Residue replacements in a minibinder against a DUF6241 protein

The target is a DUF6241 domain-containing protein from Lysinibacillus, and the sequence used here may represent just one domain of it.

Target sequence: MNEAIHSMSHQKVEAKVKWGHTQITQAKVDRLLDVAKMNDYKYKELYVSILERWSKGDFTHAVEDHNAIWEMQGGDESRNSGEAIRLLSPEEEQAYIEHNLESDLYDK

The binder is a 93-residue minibinder with two long helices and a short tail.

Starting design: SWLKKIIKKIILEMIDILTEEAEILRSFLRFFEKALDELEDKIEKSEKDGDEKMKEYYEEMQDIVEEIRNFFQYIYNAIMKVLLDLYLELPLD

A model of the two together, with the target as the first chain:
Amino acid sequence: MNEAIHSMSHQKVEAKVKWGHTQITQAKVDRLLDVAKMNDYKYKELYVSILERWSKGDFTHAVEDHNAIWEMQGGDESRNSGEAIRLLSPEEEQAYIEHNLESDLYDK
Amino acid sequence: SWLKKIIKKIILEMIDILTEEAEILRSFLRFFEKALDELEDKIEKSEKDGDEKMKEYYEEMQDIVEEIRNFFQYIYNAIMKVLLDLYLELPLD
């Protein structure tokens, strides 16, 4: 669950280091919300809170959402930190999608 | 639906395995990023000191580490694609 939420959050936030690249879609968000509700995760309330907001199209807290998951994965203190620092503009988001998600290797 | 229960159990096990592998790959990626930071510092120092031989050596090492990091990044992304597909296929009853 952490990996999925973290990977999708990269489409909405600025961070110096982004390892996972997963396009946000309504289908993925709604499915993950169902999985989070139906399973007994240690951090279930956090996952449901994030995914319910994303399911409604609300990414206004995406920086906090990313960083909550990033901290649970250990975070880092390198100068190339994975910490999210701001939301992307729509233009920056589109550039991220084109650079990291639109490829023959990634469309399967 | 005993078949759905079996499929669900198999998919959950695959999710658990791939999640663990993704965590291991993240540890390697963290190590490579730290190594690239250190190489960047050594390149800057060699340039500042005018040591062209050492600058070229560290630049070659940086290229090698970047190639290895990019391969691990590719594998990590491939695992993430499969992991997301498994969540989409998971029977929830």

The site on the target runs from a polar loop containing Arg79 and Asn80, past Trp19, to a helical surface that includes Glu3, Ala4 and the stretch from Lys28 to Met38. The binder's first helix lies along Trp19 and the polar loop. Its second helix crosses from Trp19 to the helical surface, where the tail also rests.

All structures and changes in binding described here are computed predictions, and none has been checked by experiment. Each design is made from the best so far, the incumbent, and compared with it. Replacements are always in the binder, and they carry forward only when a design becomes the incumbent.

1. D41S is predicted to leave binding about the same. Binder Asp41, in the first helix, forms a salt bridge with target Arg79, which the short, neutral serine only brushes. Binder Glu44 picks up a salt bridge to the same arginine, so a neighboring acid may be covering the loss. The starting design remains the incumbent.

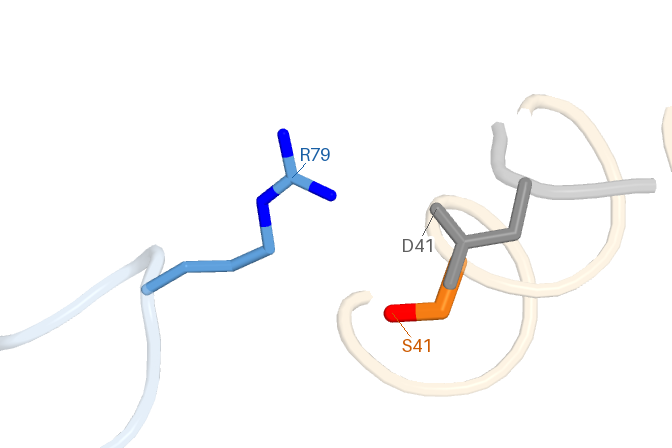
D41S beside target Arg79, with the old side chain in gray, the new one in orange and the target's residues in blue. Throughout, dashed lines are the polar contacts of just the one model drawn; the discussion ignores those that don't recur across predictions.

2. R69Q is favored by the calculation and becomes the incumbent. Binder Arg69, in the second helix, has no steady contact with the target, and glutamine only grazes target Trp19. Elsewhere, binder Asp37 and Glu44 gain salt bridges with target Arg79, while Asp37 loses its hydrogen bond to target Asn80 and binder Glu33 leaves Trp19. Removing a positive charge may help the binder's acids engage the arginine, but any such effect is indirect.

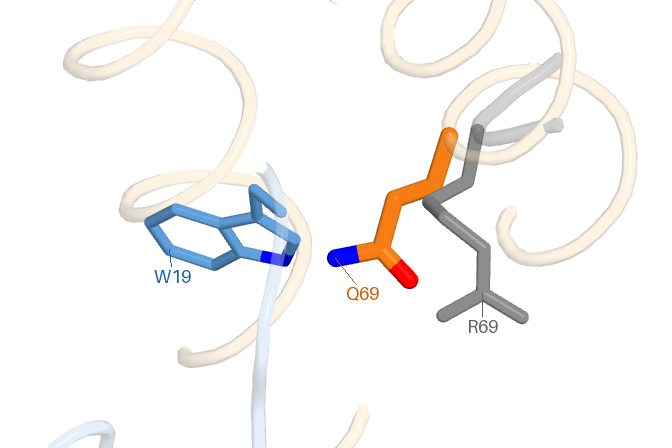
R69Q and target Trp19.

3. K8L with L88K makes no appreciable difference to predicted binding, and neither is kept. Binder position 8 is off the interface with either side chain. Binder Leu88, late in the second helix, lies against target Lys28 and Arg31. Lysine gives up that packing, keeps the backbone hydrogen bond to Arg31 and adds one to the backbone of target Lys108. Other contacts shift too, and the gains and losses may roughly cancel.

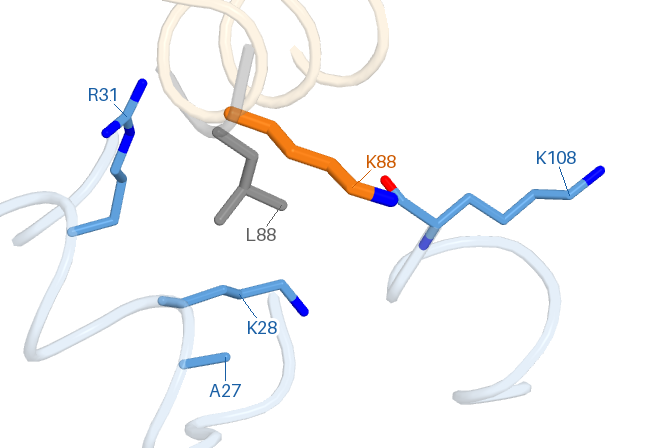
L88K with target Ala27, Lys28, Arg31 and Lys108.

4. Q69H is expected to hurt badly, so glutamine stays. The light touch of binder Gln69 on target Trp19 disappears, and histidine finds no steady partner. Farther off, binder Arg30 loses its hydrogen bond to the backbone of target Gly75, and binder Asp37 loses its packing and salt bridge with target Arg79. The ring may disturb how the first helix sits, although the contacts at position 69 itself cannot explain so large an effect.

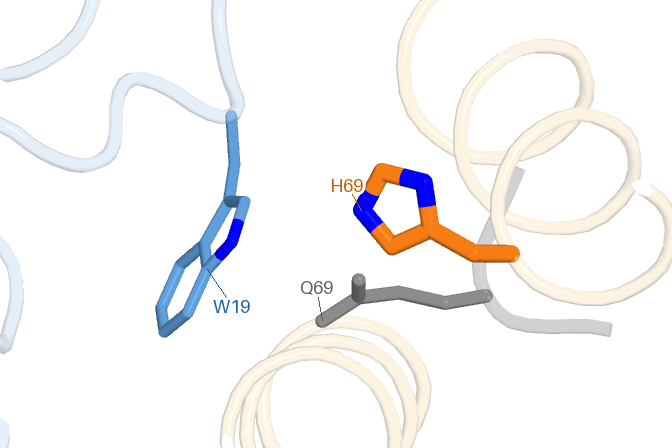
Q69H and target Trp19.

5. M80R together with L90V is predicted to weaken binding, and the pair is dropped. Binder Met80, in the second helix, rests against target Glu3. Arginine reaches instead to target Ser7 and Gly20, and hydrogen-bonds to Thr22 and the backbone of His21. In the tail, valine preserves the contacts of binder Leu90 with target Arg31 and Val35. Meanwhile the first helix loses contacts with target Trp19, Gly75 and Arg79. The arginine's new bonds may not repay the cost of enclosing a charge, but the two replacements cannot be separated.

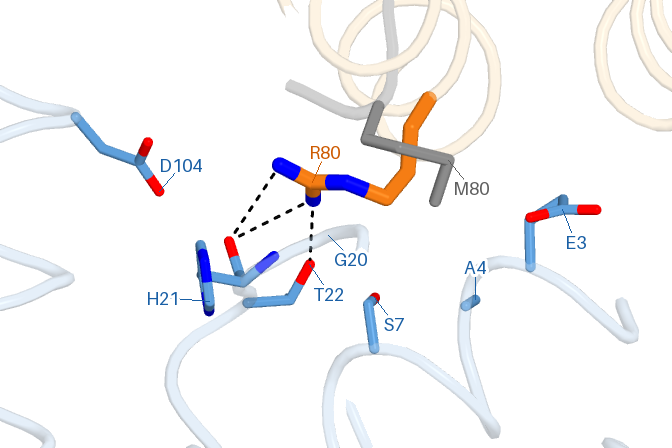
M80R among target Glu3, Ser7, Gly20, His21 and Thr22.

6. With L84M, predicted binding is essentially unchanged, and leucine stays. Binder Leu84, in the second helix, sits against target Ala4 and Thr22. The longer, more flexible methionine keeps Thr22 and trades Ala4 for target Lys28 and Leu32. This looks like an exchange of one reasonable hydrophobic fit for another.

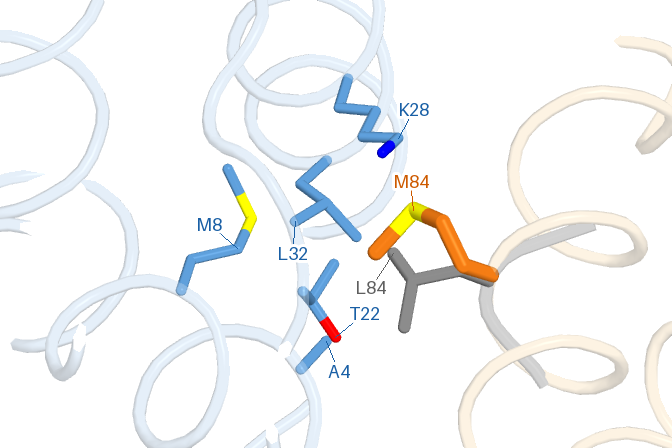
L84M with target Ala4, Thr22, Lys28 and Leu32.

7. L84Y plus E89D is neither favored nor disfavored, leaving the incumbent in place. Tyrosine at binder position 84 retains the contacts with target Ala4 and Thr22, extends to Met8 and Lys28, and hydrogen-bonds to the Ala4 backbone. Neither acid at binder position 89 engages the target. There is evidently room for a ring in the model, but binder Asp37 and Glu44 lose their salt bridges with target Arg79, which may offset the added packing.

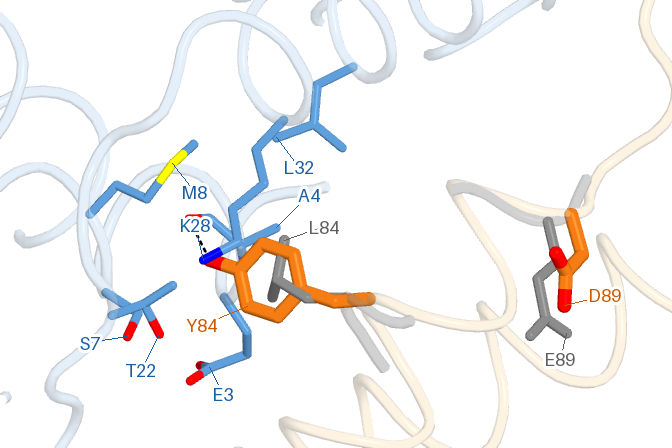
L84Y and E89D, with target Ala4, Met8, Thr22 and Lys28.

8. E33N is predicted to strengthen binding, and this design takes over as incumbent. Binder Glu33, in the first helix, hydrogen-bonds to target Asn80. The shorter asparagine bonds to the backbone of that residue and also settles against target Trp19. A neutral amide can both donate and accept hydrogen bonds, which plausibly suits a spot between an aromatic ring and a polar loop. Binder Asn77 also gains a bond to the backbone of target His21, while a few packing contacts elsewhere come and go.

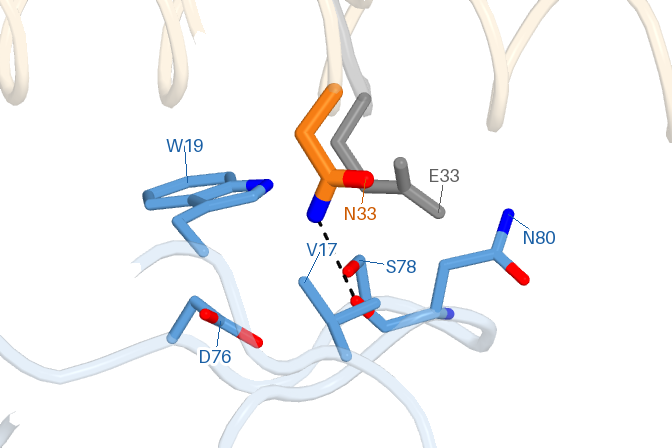
E33N with target Trp19, Ser78 and Asn80.

9. D41E combined with M80I is expected to help, and both replacements join the incumbent. Glutamate at binder position 41 makes only glancing contact with target Arg79, where aspartate had a salt bridge. Isoleucine at binder position 80 lies against target Glu3, as methionine did. Nearby, binder Leu83 comes into contact with Glu3 and binder Asn77 bonds to the backbone of target Gly20, while binder Arg26 releases target Glu3 and His6. The compact isoleucine might seat the second helix better, but neither replacement is tested alone, so the credit belongs to the pair.

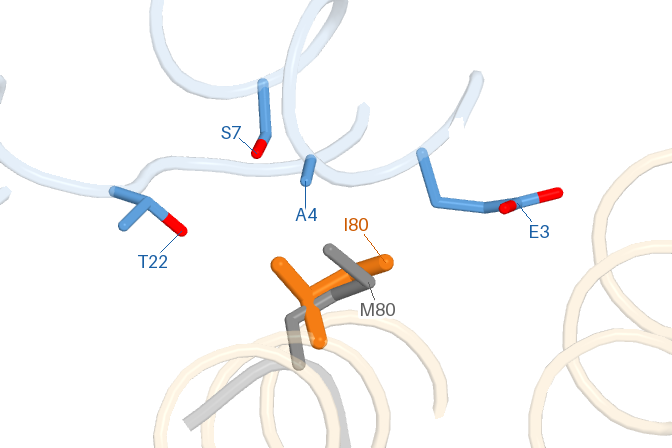
M80I with target Glu3, Ala4, Ser7 and Thr22.

10. D85N has no clear effect on predicted binding and is not retained. Binder position 85 is in the second helix, but neither aspartate nor asparagine makes steady contact with the target. Removing a charge that has no partner across the interface seems to matter little here.

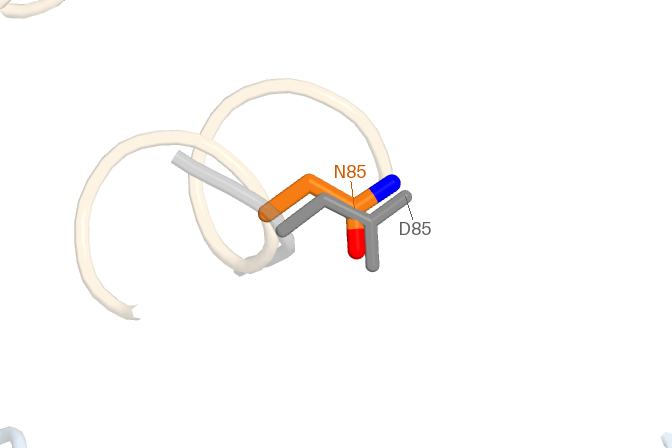
D85N, with no target residue close enough to be drawn.

11. D37N with A78K comes out level with the incumbent in the calculation, so neither carries forward. Binder Asp37 now lies against target Ser78 and Arg79, with hydrogen bonds to Ser78, Asn80 and the Arg79 backbone. Asparagine keeps the bonds to Ser78 and Asn80 and still touches Arg79, but loses the backbone bond and the Ser78 packing. Binder position 78 makes no steady contact as alanine or lysine.

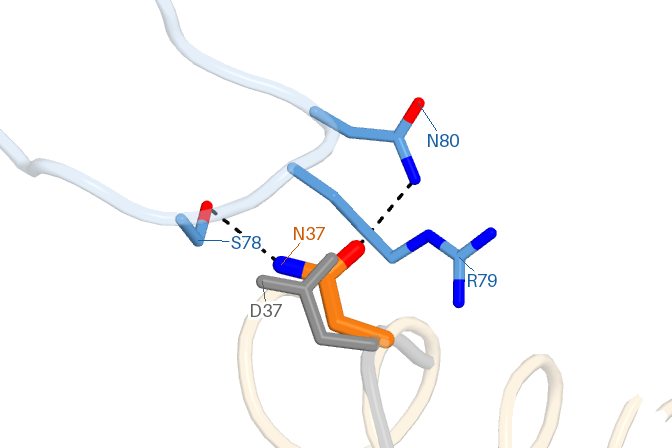
D37N, from the design that also carries A78K, with target Ser78, Arg79 and Asn80.

12. D37N on its own is expected neither to help nor to hurt, and aspartate stays. This time binder Asn37 holds only its contact with target Arg79 and its hydrogen bond to Asn80, while binder Arg26 gains a bond to target Gln73. Taken with the previous design, this suggests that a small polar side chain is sufficient at position 37, with or without a charge.

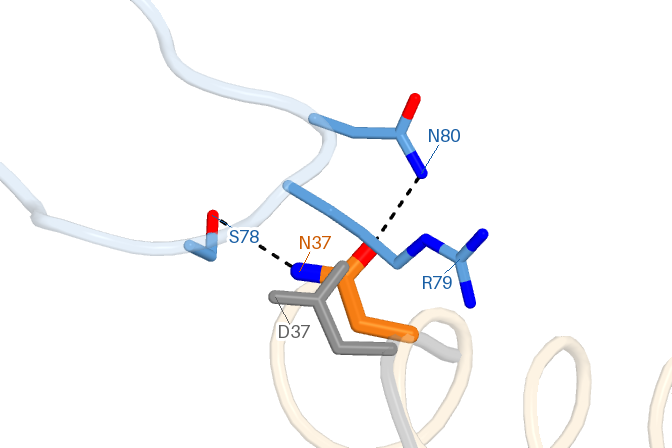
D37N with target Ser78, Arg79 and Asn80.

13. E23Q leaves predicted binding much where it was and is set aside. Binder Glu23, in the first helix, sits close to the like charge of target Glu3. Glutamine removes that pairing and makes only faint contact. Binder Ile80 gains a contact with target Thr22, and binder Leu83 loses its contact with Glu3. The apparent repulsion probably costs little, perhaps because water screens the two acids.

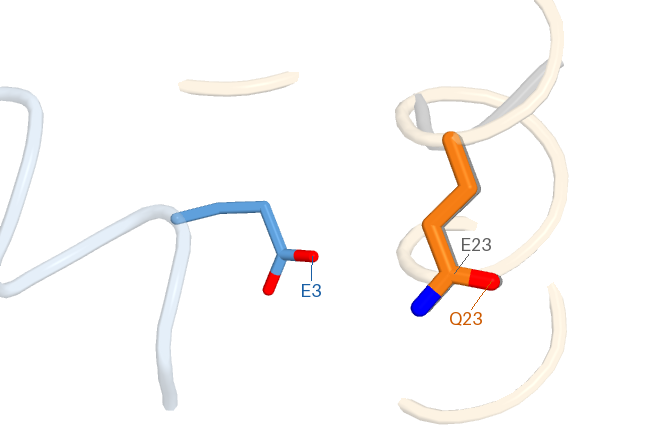
E23Q and target Glu3.

14. N33D is disfavored by the calculation, so asparagine is retained. In the incumbent, binder Asn33 touches target Trp19 and hydrogen-bonds to Ser78 and the Asn80 backbone. Aspartate keeps only the tryptophan contact. Binder Glu40 also loses its bonds to target Arg79 and Asn80, and binder Asn77 its bond to the backbone of target Gly20. Aspartate is nearly the same size as asparagine, so the likely cause is its charge or the loss of a hydrogen-bond donor. That reading also fits the earlier preference for asparagine over glutamate.

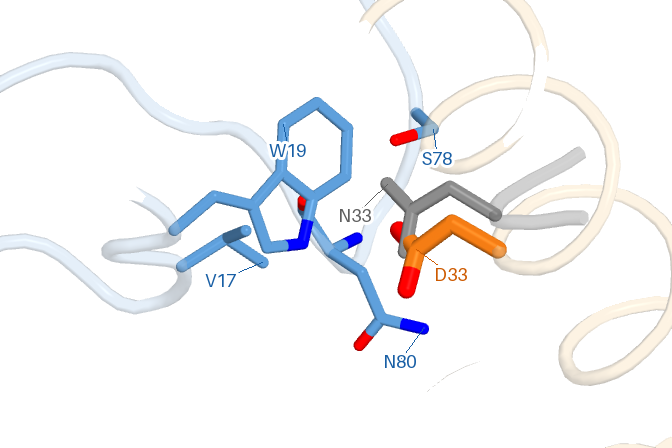
N33D with target Trp19, Ser78 and Asn80.

15. T19S and E40L together produce no real shift in predicted binding, and the incumbent stands. Threonine and serine at binder position 19 both just skim target Glu3. Binder Glu40 has a salt bridge with target Arg79 and a hydrogen bond to Asn80, and leucine gives up both for a slight brush with the arginine. Binder Glu44 still pairs with Arg79, which may be why the loss is tolerated.

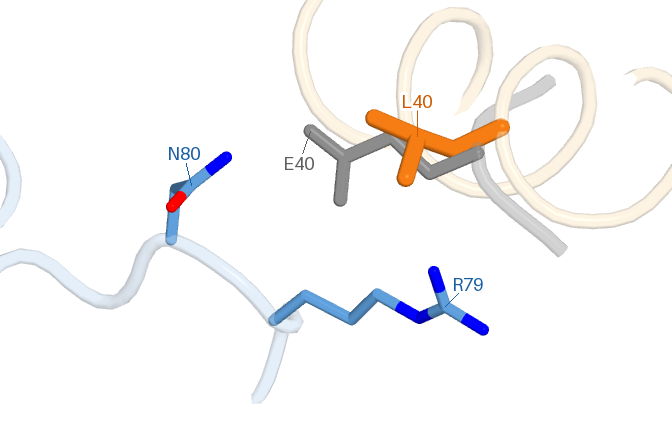
E40L with target Arg79 and Asn80.

16. Q69L with L84F is predicted to bind about as well as the incumbent and is not adopted. Leucine at binder position 69 loses glutamine's marginal contact with target Trp19. Phenylalanine at binder position 84 keeps target Ala4, Thr22 and Lys28 and adds Met8 and Leu32. Once more, broader packing here brings no net gain, though a cost at position 69 could be masking one. The combination shows nothing like the penalty seen with histidine at 69.

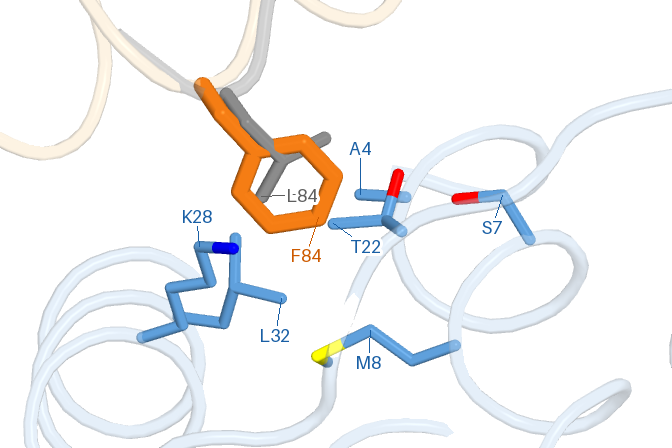
L84F with target Ala4, Met8, Thr22, Lys28 and Leu32.

17. For T19R, the calculation shows no preference, and threonine stays. Binder Thr19, in the first helix, scarcely reaches target Glu3, whereas arginine lies against it and forms a salt bridge. Binder Leu88 meanwhile loses contact with target Lys28. An ion pair at the edge of an interface competes with water and restrains a flexible side chain, which may leave little net benefit.

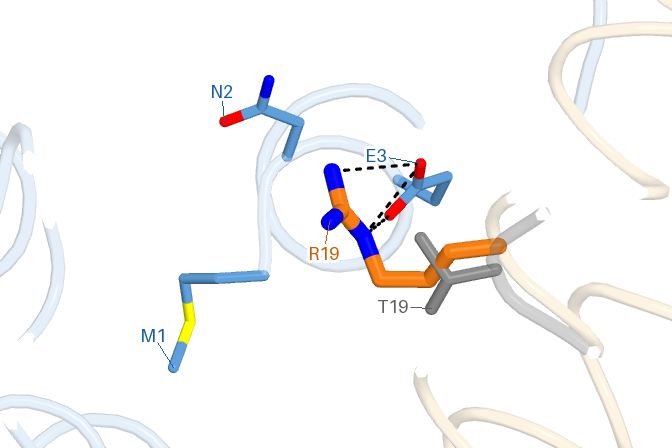
T19R with target Met1, Asn2 and Glu3.

18. Y76K is expected to be roughly neutral and is not kept. Binder Tyr76, in the second helix, lies across target Trp19 and Gly20. Lysine exchanges that packing for a salt bridge with target Glu3 and a hydrogen bond to the Trp19 backbone. Binder Ile80 shifts from Glu3 to target Ser7 and Gly20, and binder Asn77 loses its bond to Gly20. The polar contacts appear to compensate for the ring without improving on it.

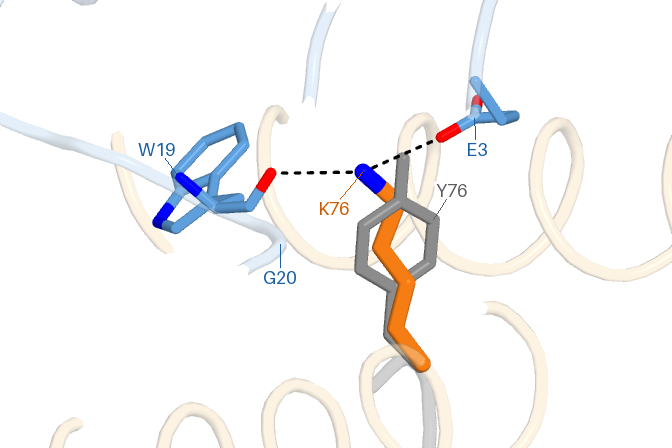
Y76K with target Glu3, Trp19 and Gly20.

19. F72Y does not noticeably alter predicted binding, and phenylalanine remains. Neither ring at binder position 72, in the second helix, makes steady contact with the target, so the added hydroxyl has no partner across the interface.

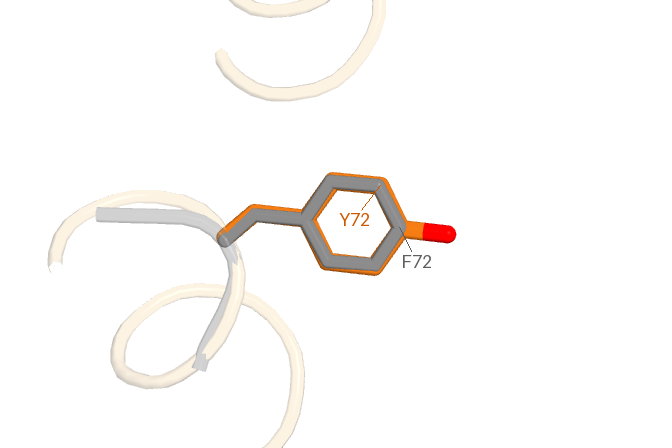
F72Y, with no target residue near enough to be drawn.

The best design overall is design 9, which carries R69Q, E33N, D41E and M80I. The calculation favors it over the starting design by a wide margin, and its interface is predicted with confidence.

Final design: SWLKKIIKKIILEMIDILTEEAEILRSFLRFFNKALDELEEKIEKSEKDGDEKMKEYYEEMQDIVEEIQNFFQYIYNAIIKVLLDLYLELPLD

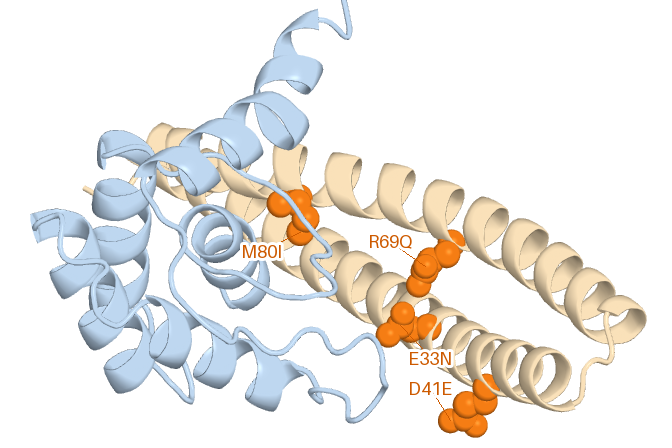
The whole final complex, with the target in pale blue, the binder in pale orange and the side chains that differ from the start as orange spheres.

The predictions favor a binder that surrounds target Trp19 and hydrogen-bonds to the loops on either side. Binder Leu29, Arg30, Asn33, Gln73 and Tyr76 enclose the tryptophan. Arg30 also bonds to the backbone of target Gln73 and Gly75, and binder Asn77 to that of target Gly20 and His21. The clearest preference is for a neutral amide at binder position 33, where asparagine is favored over both acids. Along target Ser78 to Asn80, binder position 37 accepts aspartate or asparagine, and binder Glu40 and Glu44 pair with Arg79, although the acids tested here seem individually dispensable.

On the target's helical surface, the modelled interface is largely hydrophobic packing, supplied by binder Ile80, Leu83, Leu84, Tyr87, Leu88, Leu90 and Leu92. Binder Lys81 adds salt bridges to target Asp104 and Asp107. Isoleucine at binder position 80 is favored in combination with Glu41. Leucine is enough at 84, where larger side chains fit without a predicted gain.

The replacements to avoid, by these predictions, are an acid at binder position 33, the combination of Arg80 and Val90, and above all histidine at 69. Glutamine is favored there over both histidine and arginine, for reasons its own contacts do not reveal. Adding salt bridges to target Glu3, or removing the like charge beside it, brings no predicted improvement.